Substitutions in a minibinder against a bacterial antibiotic biosynthesis monooxygenase

The target was a bacterial antibiotic biosynthesis monooxygenase with the sequence: MSPWSTRDEPLLLHNTMRIAEGHLEEYKRAVTQAVQFVEQHGPQLMVQVFIDEDQLLAHSFQLYPDTAAMLRHWELSDPYIREVMRHCTVERLEMYGEPDGAMTGIQAPASSDDGFRVNVPRHIGFLRTPGGWATTSGSSDREGTADPDQRH

The starting minibinder had the sequence: SLIEDENLLKEKDFWRRIIMIILKRLRRKLRNGEKLTPKEEEILGLLERRYAVIIEYMREFYAKYGGDFEAATADDRE

Modelled complex:
Amino acid sequence: MSPWSTRDEPLLLHNTMRIAEGHLEEYKRAVTQAVQFVEQHGPQLMVQVFIDEDQLLAHSFQLYPDTAAMLRHWELSDPYIREVMRHCTVERLEMYGEPDGAMTGIQAPASSDDGFRVNVPRHIGFLRTPGGWATTSGSSDREGTADPDQRH
Amino acid sequence: SLIEDENLLKEKDFWRRIIMIILKRLRRKLRNGEKLTPKEEEILGLLERRYAVIIEYMREFYAKYGGDFEAATADDRE
């Protein structure tokens, strides 16, 4: 039985943020603090932030186990999200996957909004969760002997 | 700045519209005597709280910069 045969399917959020001119370093600091917070306390299964510094564009990819997790993140992380937003604007916001029944059918209203979309259907996918992956957020790879050249 | 606040308003308005569609759907089920699943009950509570936060932001925005908050949110009352 594939994991996608259940009704609790993951949602992938892609947030494209336009970094304000002159705010690149403040944006990096704010987004790092936000990601560190959600790594410890947030409901996301995965968070990745990529920054195209030449374009002043940041791409955040966040994987949620369901819609409720996404809503809990917004409530929990509001101060960190606000600090990030002081240094950027949302240029595009897309949600991929089919949410649980409460959000079923919303795809049609979102399709009228050029930069904002929800419920882009999943065709195929998987999430690999090796034991090391579940702990790679900082335990074994961050021992104090890892890199003496990066003494802080 | 007004431009930064307008961009944030756009994001808030987008989610307000989505949230209200879901809230109306869930509230209709309750009015029809249907029982919500435990997941739907959790989502209803989270959405009601998130909607309130969004509305407070929008009210503050229109108080600060002018405009018609009631007109901007009129479809929520349909």
């Amino acid at each position: 039985m594939s994991p996608w045969s259940t009704r609790d399917e993951p949602l992938l959020l892609h947030n494209t943020m336009r970094i304000a001119e002159g705010h690149l370093e403040e944006y990096k600091r704010a987004v790092t603090q936000a990601v560190q917070f959600v790594e410890q306390h947030g409901p996301q299964l995965m968070v990745q932030v990529f920054i195209d510094e030449d374009q002043l564009l940041a791409h955040s990819f966040q994987l949620y186990p369901d819609t409720a997790a996404m809503l809990r993140h917004w409530e929990l992380s509001d101060p960190y999200i606000r600090e990030v937003m002081r240094h950027c604007t949302v240029e595009r916001l897309e949600m991929y996957g089919e949410p649980d029944g409460a959000m079923t059918g919303i795809q049609a209203p979102a399709s009228s909004d050029d930069g904002f979309r929800v419920n882009v259907p999943r065709h195929i996918g998987f999430l690999r969760t090796p034991g090391g992956w579940a702990t790679t957020s900082g335990s074994s790879d961050r021992e104090g002997t890892a890199d003496p050249d990066q003494r802080h | 700045s007004l431009i930064e606040d307008e961009n944030l308003l756009k994001e808030k308005d987008f989610w307000r519209r989505i949230i209200m569609i879901i809230l109306k759907r869930l509230r209709r089920k309750l009015r029809n005597g249907e029982k919500l699943t435990p997941k739907e009950e959790e989502i209803l509570g989270l959405l009601e709280r998130r909607y309130a936060v969004i509305i407070e932001y929008m009210r503050e925005f229109y108080a600060k910069y002018g405009g018609d908050f009631e007109a901007a949110t009129a479809d929520d009352r349909e």

All structures and outcomes described here were predicted by computation, and none was measured experimentally.

The first mutant, F14->R/K39->I, came out far behind the starting design in the prediction. On binder helix 1, F14 had rested against target F116 and V118, while K39 on helix 2 had formed salt bridges with target D8 and D66. The mutant could not be placed reliably. A charge beside a hydrophobic patch and the loss of a charge beside two acids were both plausible costs.

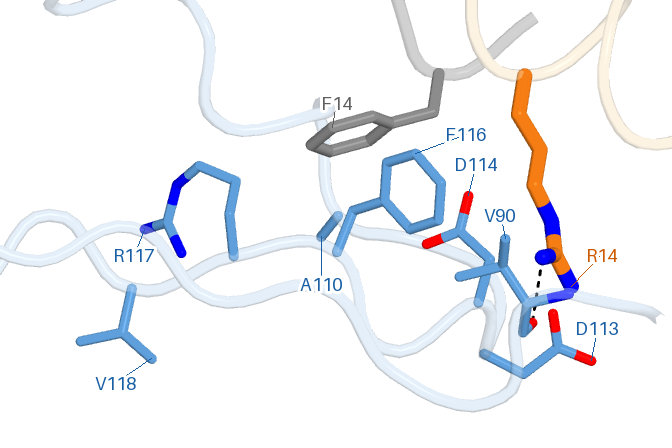
F14->R is shown near target F116 and V118, with the old side chain gray, the new one orange and target residues blue. Each close-up shows one of several predicted models, with close polar atoms joined by dashes; the text goes by what most predictions agree on, which may be fewer bonds.

F14->I/R17->G was computed to be strongly unfavorable, and its position on the target was uncertain. It removed the ring that had met target F116 and V118, along with an arginine that had no consistent partner. Glycine may have destabilized helix 1, but the two effects could not be separated.

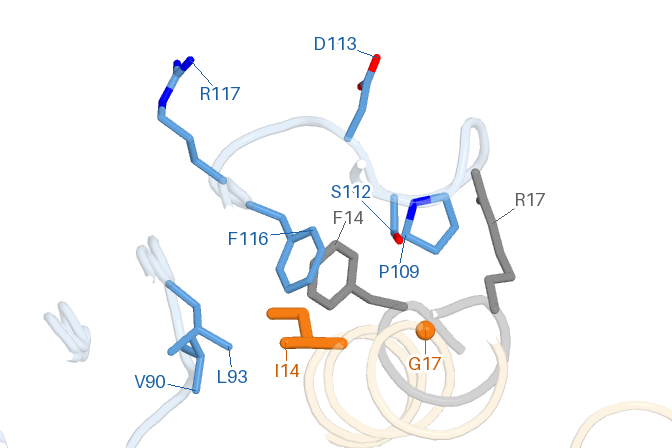
F14->I/R17->G is shown with target V90, L93 and F116.

K39->A came out behind in the prediction, leaving the starting design as the current lead. No dependable binding geometry emerged, but alanine could not have kept the salt bridges to target D8 and D66, suggesting that the positive charge helped to anchor helix 2.

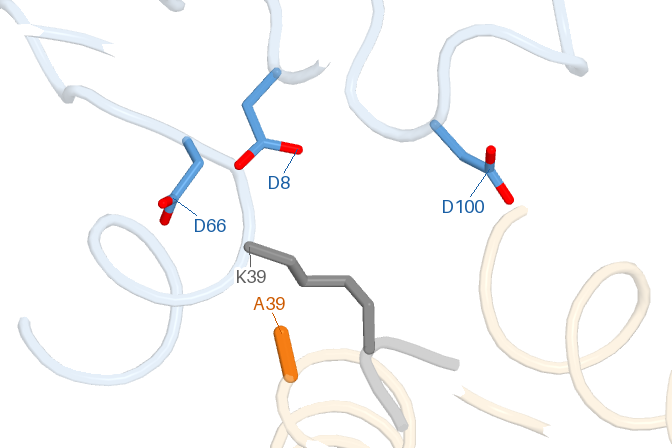
K39->A is shown with target D8, D66 and D100.

F14->A/I19->V was computed to be favorable and became the current lead. A14 only grazed target L93 and F116, and neither residue at binder position 19 made a persistent contact. Elsewhere on helix 1, E4 gained a salt bridge to target R86, N7 a hydrogen bond to the backbone of target M85, and W15 packing against target L13. Binder I22 lost contact with target A102, and R25 its hydrogen bonds to the target backbone at A102 and T104. Removing the ring may have let the helix settle differently, although this pair alone could not assign credit.

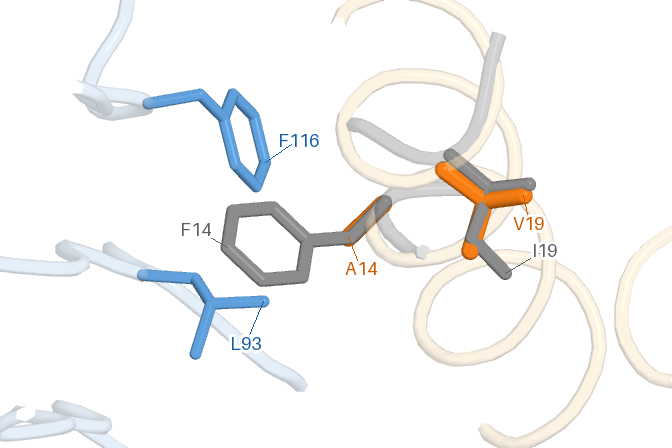
F14->A/I19->V is shown with target L93 and F116, with the old binder superimposed on the new pose.

With I18->R, the design fell behind in the prediction. Packing of this helix 1 residue against target L93 gave way to a salt bridge with target D114, and the binder shifted. Despite some new contacts, binder N7 lost its hydrogen bonds to the target backbone at M85 and C88. The ion pair apparently did not repay the loss of hydrophobic anchoring.

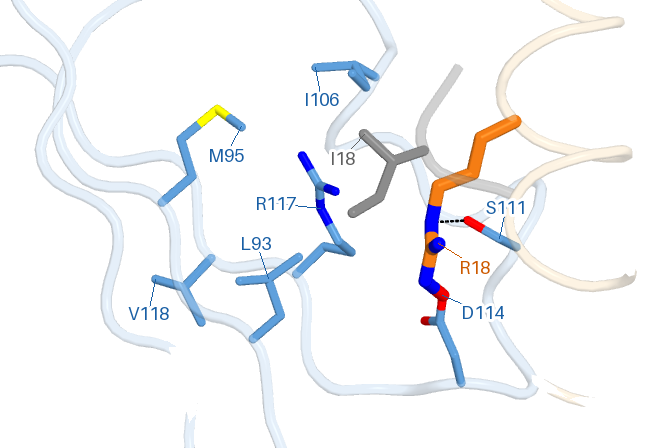
I18->R is shown with target L93, M95, D114 and V118.

L47->G came out ahead in the prediction and was carried forward. The helix 2 leucine had packed against target L71, which glycine scarcely reached. No new contact accounted for the gain. Since glycine usually costs helix stability, relief of crowding was a possible explanation.

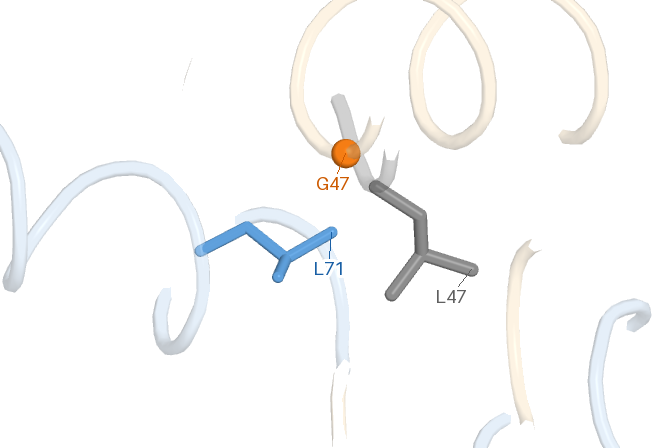
L47->G is shown beside target L71.

The prediction put E4->N/K29->F far behind the current lead. N4 still touched target R86 but could not keep the salt bridge. Farther along helix 1, F29 reached target M103 where lysine had lacked a regular partner, and binder I21 and R25 lost contact with target I106. Either the missing charge or the added bulk could have been responsible.

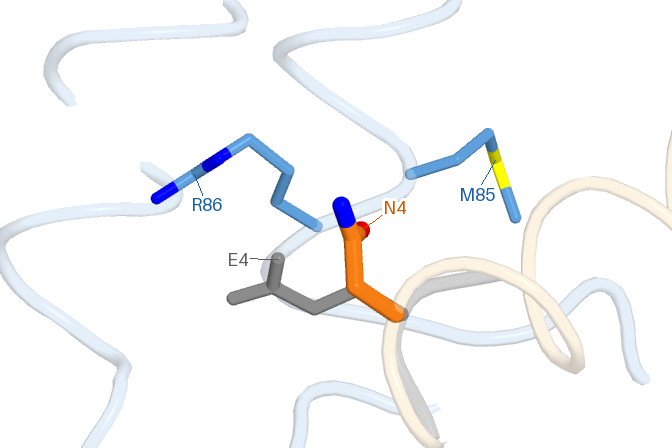
E4->N is shown with target M85 and R86.

N7->R was computed to be about neutral and was not kept. Asparagine had hydrogen-bonded to the target backbone at M85 and C88. Arginine bonded to it at R86 instead and still lay against target C88 and T89, so one arrangement seemed to compensate for the other.

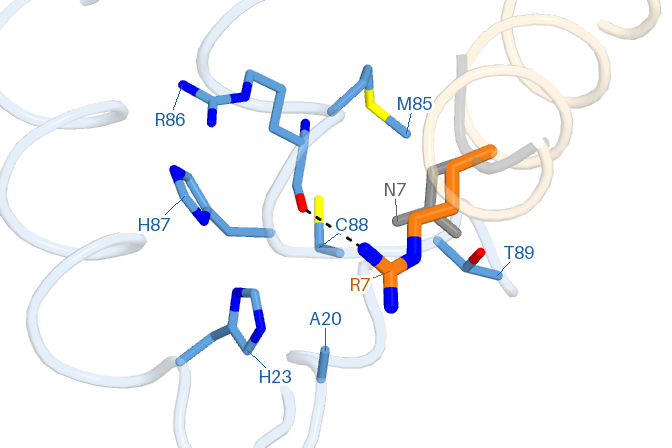
N7->R is shown with target M85, R86, C88 and T89.

K39->F/L46->W was strongly unfavorable in the computation. In the current lead, K39 paired with target D8, and L46 on helix 2 nestled against target A68, L71 and R72. The mutant had no trustworthy placement. Losing the lysine had already been costly alone, and tryptophan may additionally have been too large for the leucine site.

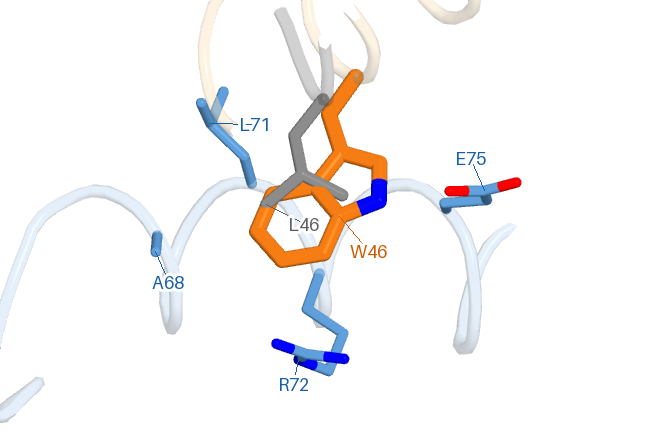
L46->W is shown with target A68, L71, R72 and E75.

The reversion V19->I came out roughly level in the prediction, and valine was retained. Isoleucine packed against target L71, which valine only brushed, but binder R25 lost contact with target I106 and binder R49 its salt bridge to target E75. This indifference suggested that F14->A had supplied most of the earlier paired gain.

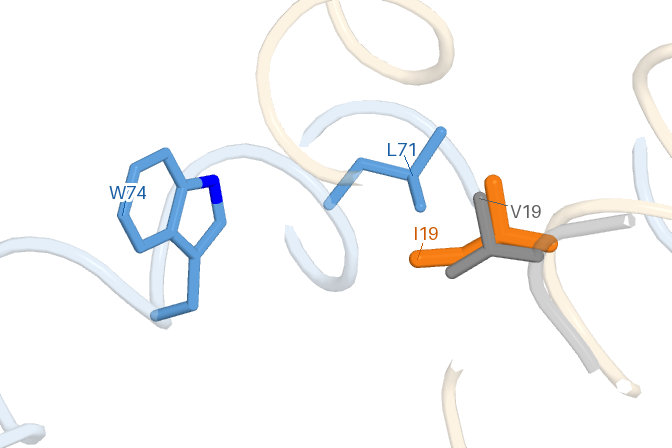
V19->I is shown with target L71 and W74.

E11->A/E40->D was computed to be unfavorable. E11 on helix 1 had lain across target I81, M85 and V90, of which alanine reached only M85. On helix 2, the previously unengaged position 40 now held a negative charge close to target D100. Reduced packing and charge repulsion could each have contributed.

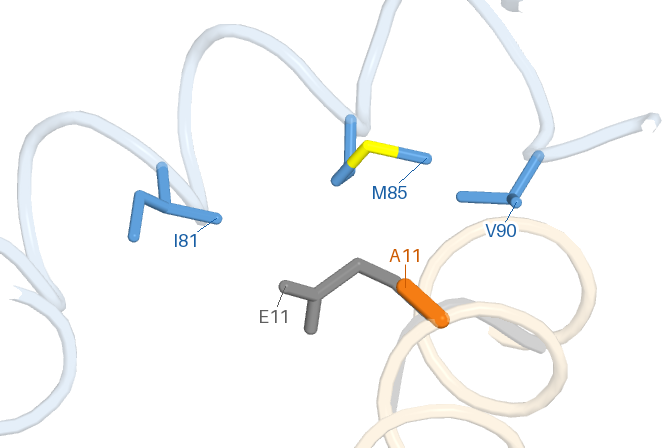
E11->A is shown with target I81, M85 and V90.

R17->E left the prediction essentially unchanged and was not adopted. Arginine had formed a salt bridge with target D114 and leaned on target F116, whereas glutamate made no lasting contact. New packing by binder A14 and I22 may have offset the loss, or the ion pair may have been worth little.

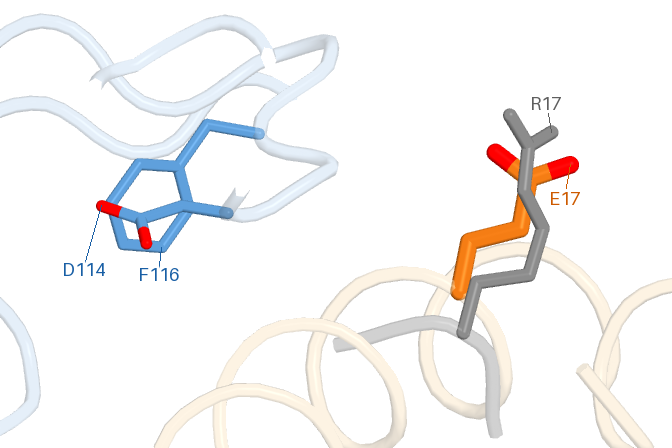
R17->E is shown with target D114 and F116.

I43->Q came out behind in the prediction. Glutamine preserved this helix 2 position's contacts with target T67 and A68 and added a hydrogen bond to target D100. That bond perhaps failed to cover the cost of drawing a polar amide out of water into a site suited to isoleucine.

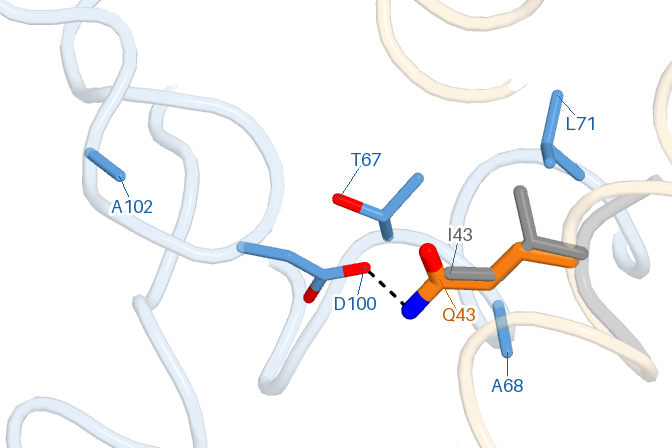
I43->Q is shown with target T67, A68 and D100.

For I22->F, the computed outcome was about even, and isoleucine stayed. The helix 1 side chain exchanged contact with target M103 for contacts with target T67, M70 and P99. The site seemed to have room for a ring without rewarding it.

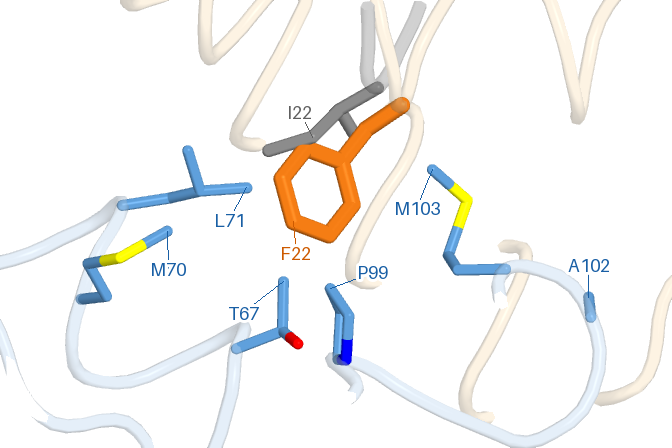
I22->F is shown with target T67, M70, P99 and M103.

G47->M was computed to be highly unfavorable. Methionine restored packing against target L71, but binder E42 lost its salt bridge to target R72, and binder E11 its contact with target I81. Together with the leucine result, this suggested that a large side chain here hindered the seating of the wider interface.

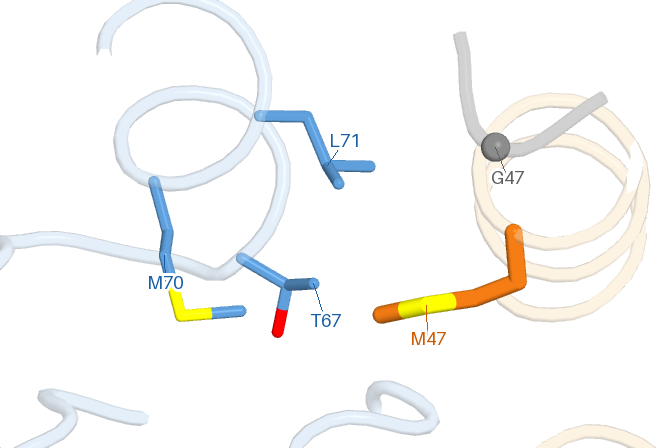
G47->M is shown with target T67, M70 and L71.

W15->V came out ahead in the prediction and became the current lead. Tryptophan on helix 1 had reached target L13 and M70, whereas valine sat against target W74. Binder R50 gained a hydrogen bond to the backbone of that same W74, and binder I22 met target T67, although contacts with target L93 and I106 were lost. The smaller residue may have allowed both helices to fit better around target W74.

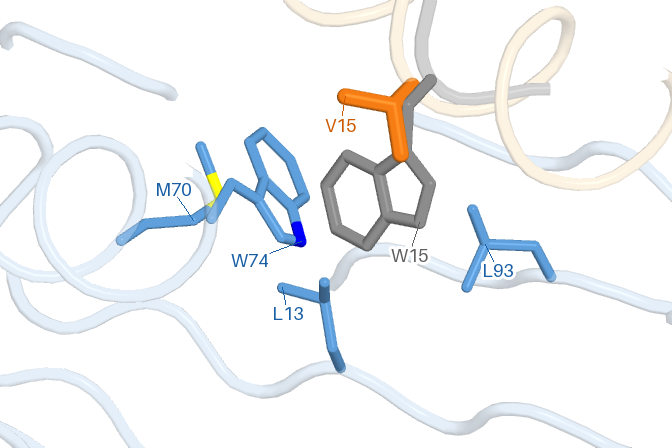
W15->V is shown with target L13, M70, W74 and L93.

K12->R made little difference to the prediction and was set aside. Both helix 1 side chains formed a salt bridge with target D78. Arginine also approached the positively charged target R82, which may have cancelled any advantage.

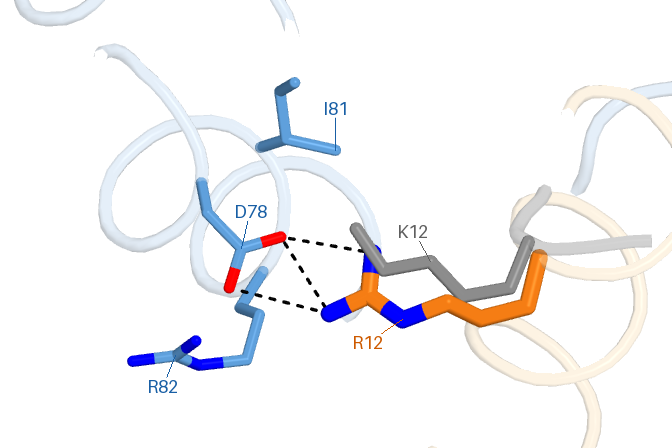
K12->R is shown with target D78, I81 and R82.

N7->F was computed to be on a par with the current lead and was not retained. The ring kept the packing against target M85, C88 and T89 and added target A20, while giving up the hydrogen bonds to the target backbone. Nonpolar contact apparently made up for them.

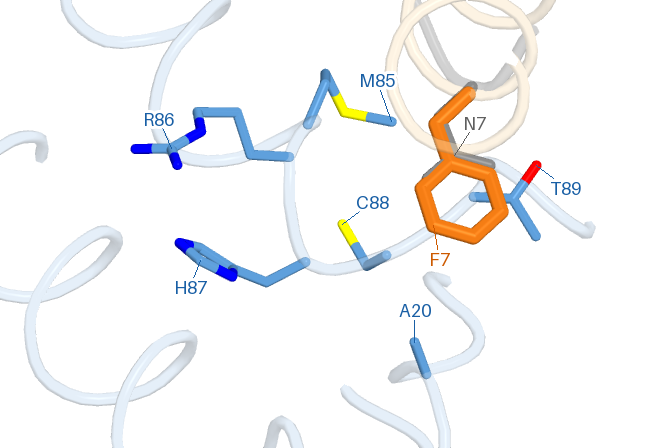
N7->F is shown with target A20, M85, C88 and T89.

The best design overall carried F14->A/W15->V/I19->V/L47->G and came out far ahead of the start in the prediction, with a confidently modelled interface. Its sequence was: SLIEDENLLKEKDAVRRIVMIILKRLRRKLRNGEKLTPKEEEILGLGERRYAVIIEYMREFYAKYGGDFEAATADDRE

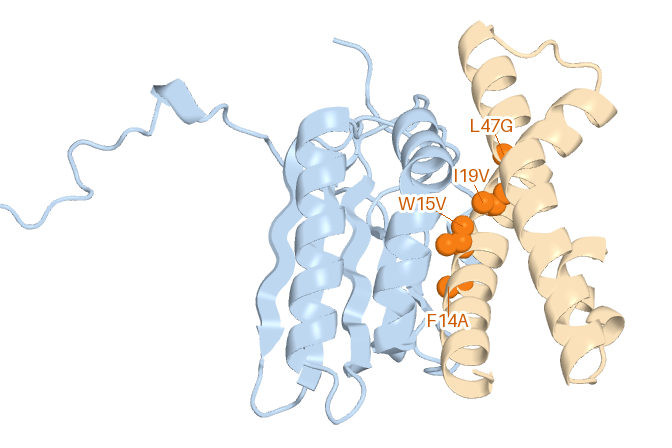
The final complex is shown with the target pale blue, the binder pale orange and side chains that differ from the start as orange spheres.

Taken together, the predictions favored a compact hydrophobic face on the binder. On helix 1, A14 met target F116, V15 and V19 met target W74, and I18 lay against target W74, M95, F116 and V118. On helix 2, I43 and L46 covered the target helix from T67 to R72, and glycine was preferred at position 47. Around this core, binder E11 packed against target I81, M85 and V90, while binder E4, K12, K39, E42, R49 and R50 paired with target R86, D78, D66, R72, E75 and D78, respectively. Of these charges, only K39 was tested by removing it alone, and the prediction favored keeping it. Binder positions 7, 12, 17, 19 and 22 tolerated the single substitutions tried. The predictions argued against large side chains at 15, 47 and probably 14, and against placing a charge at 18 or a polar group at 43, even when it offered a new salt bridge or hydrogen bond.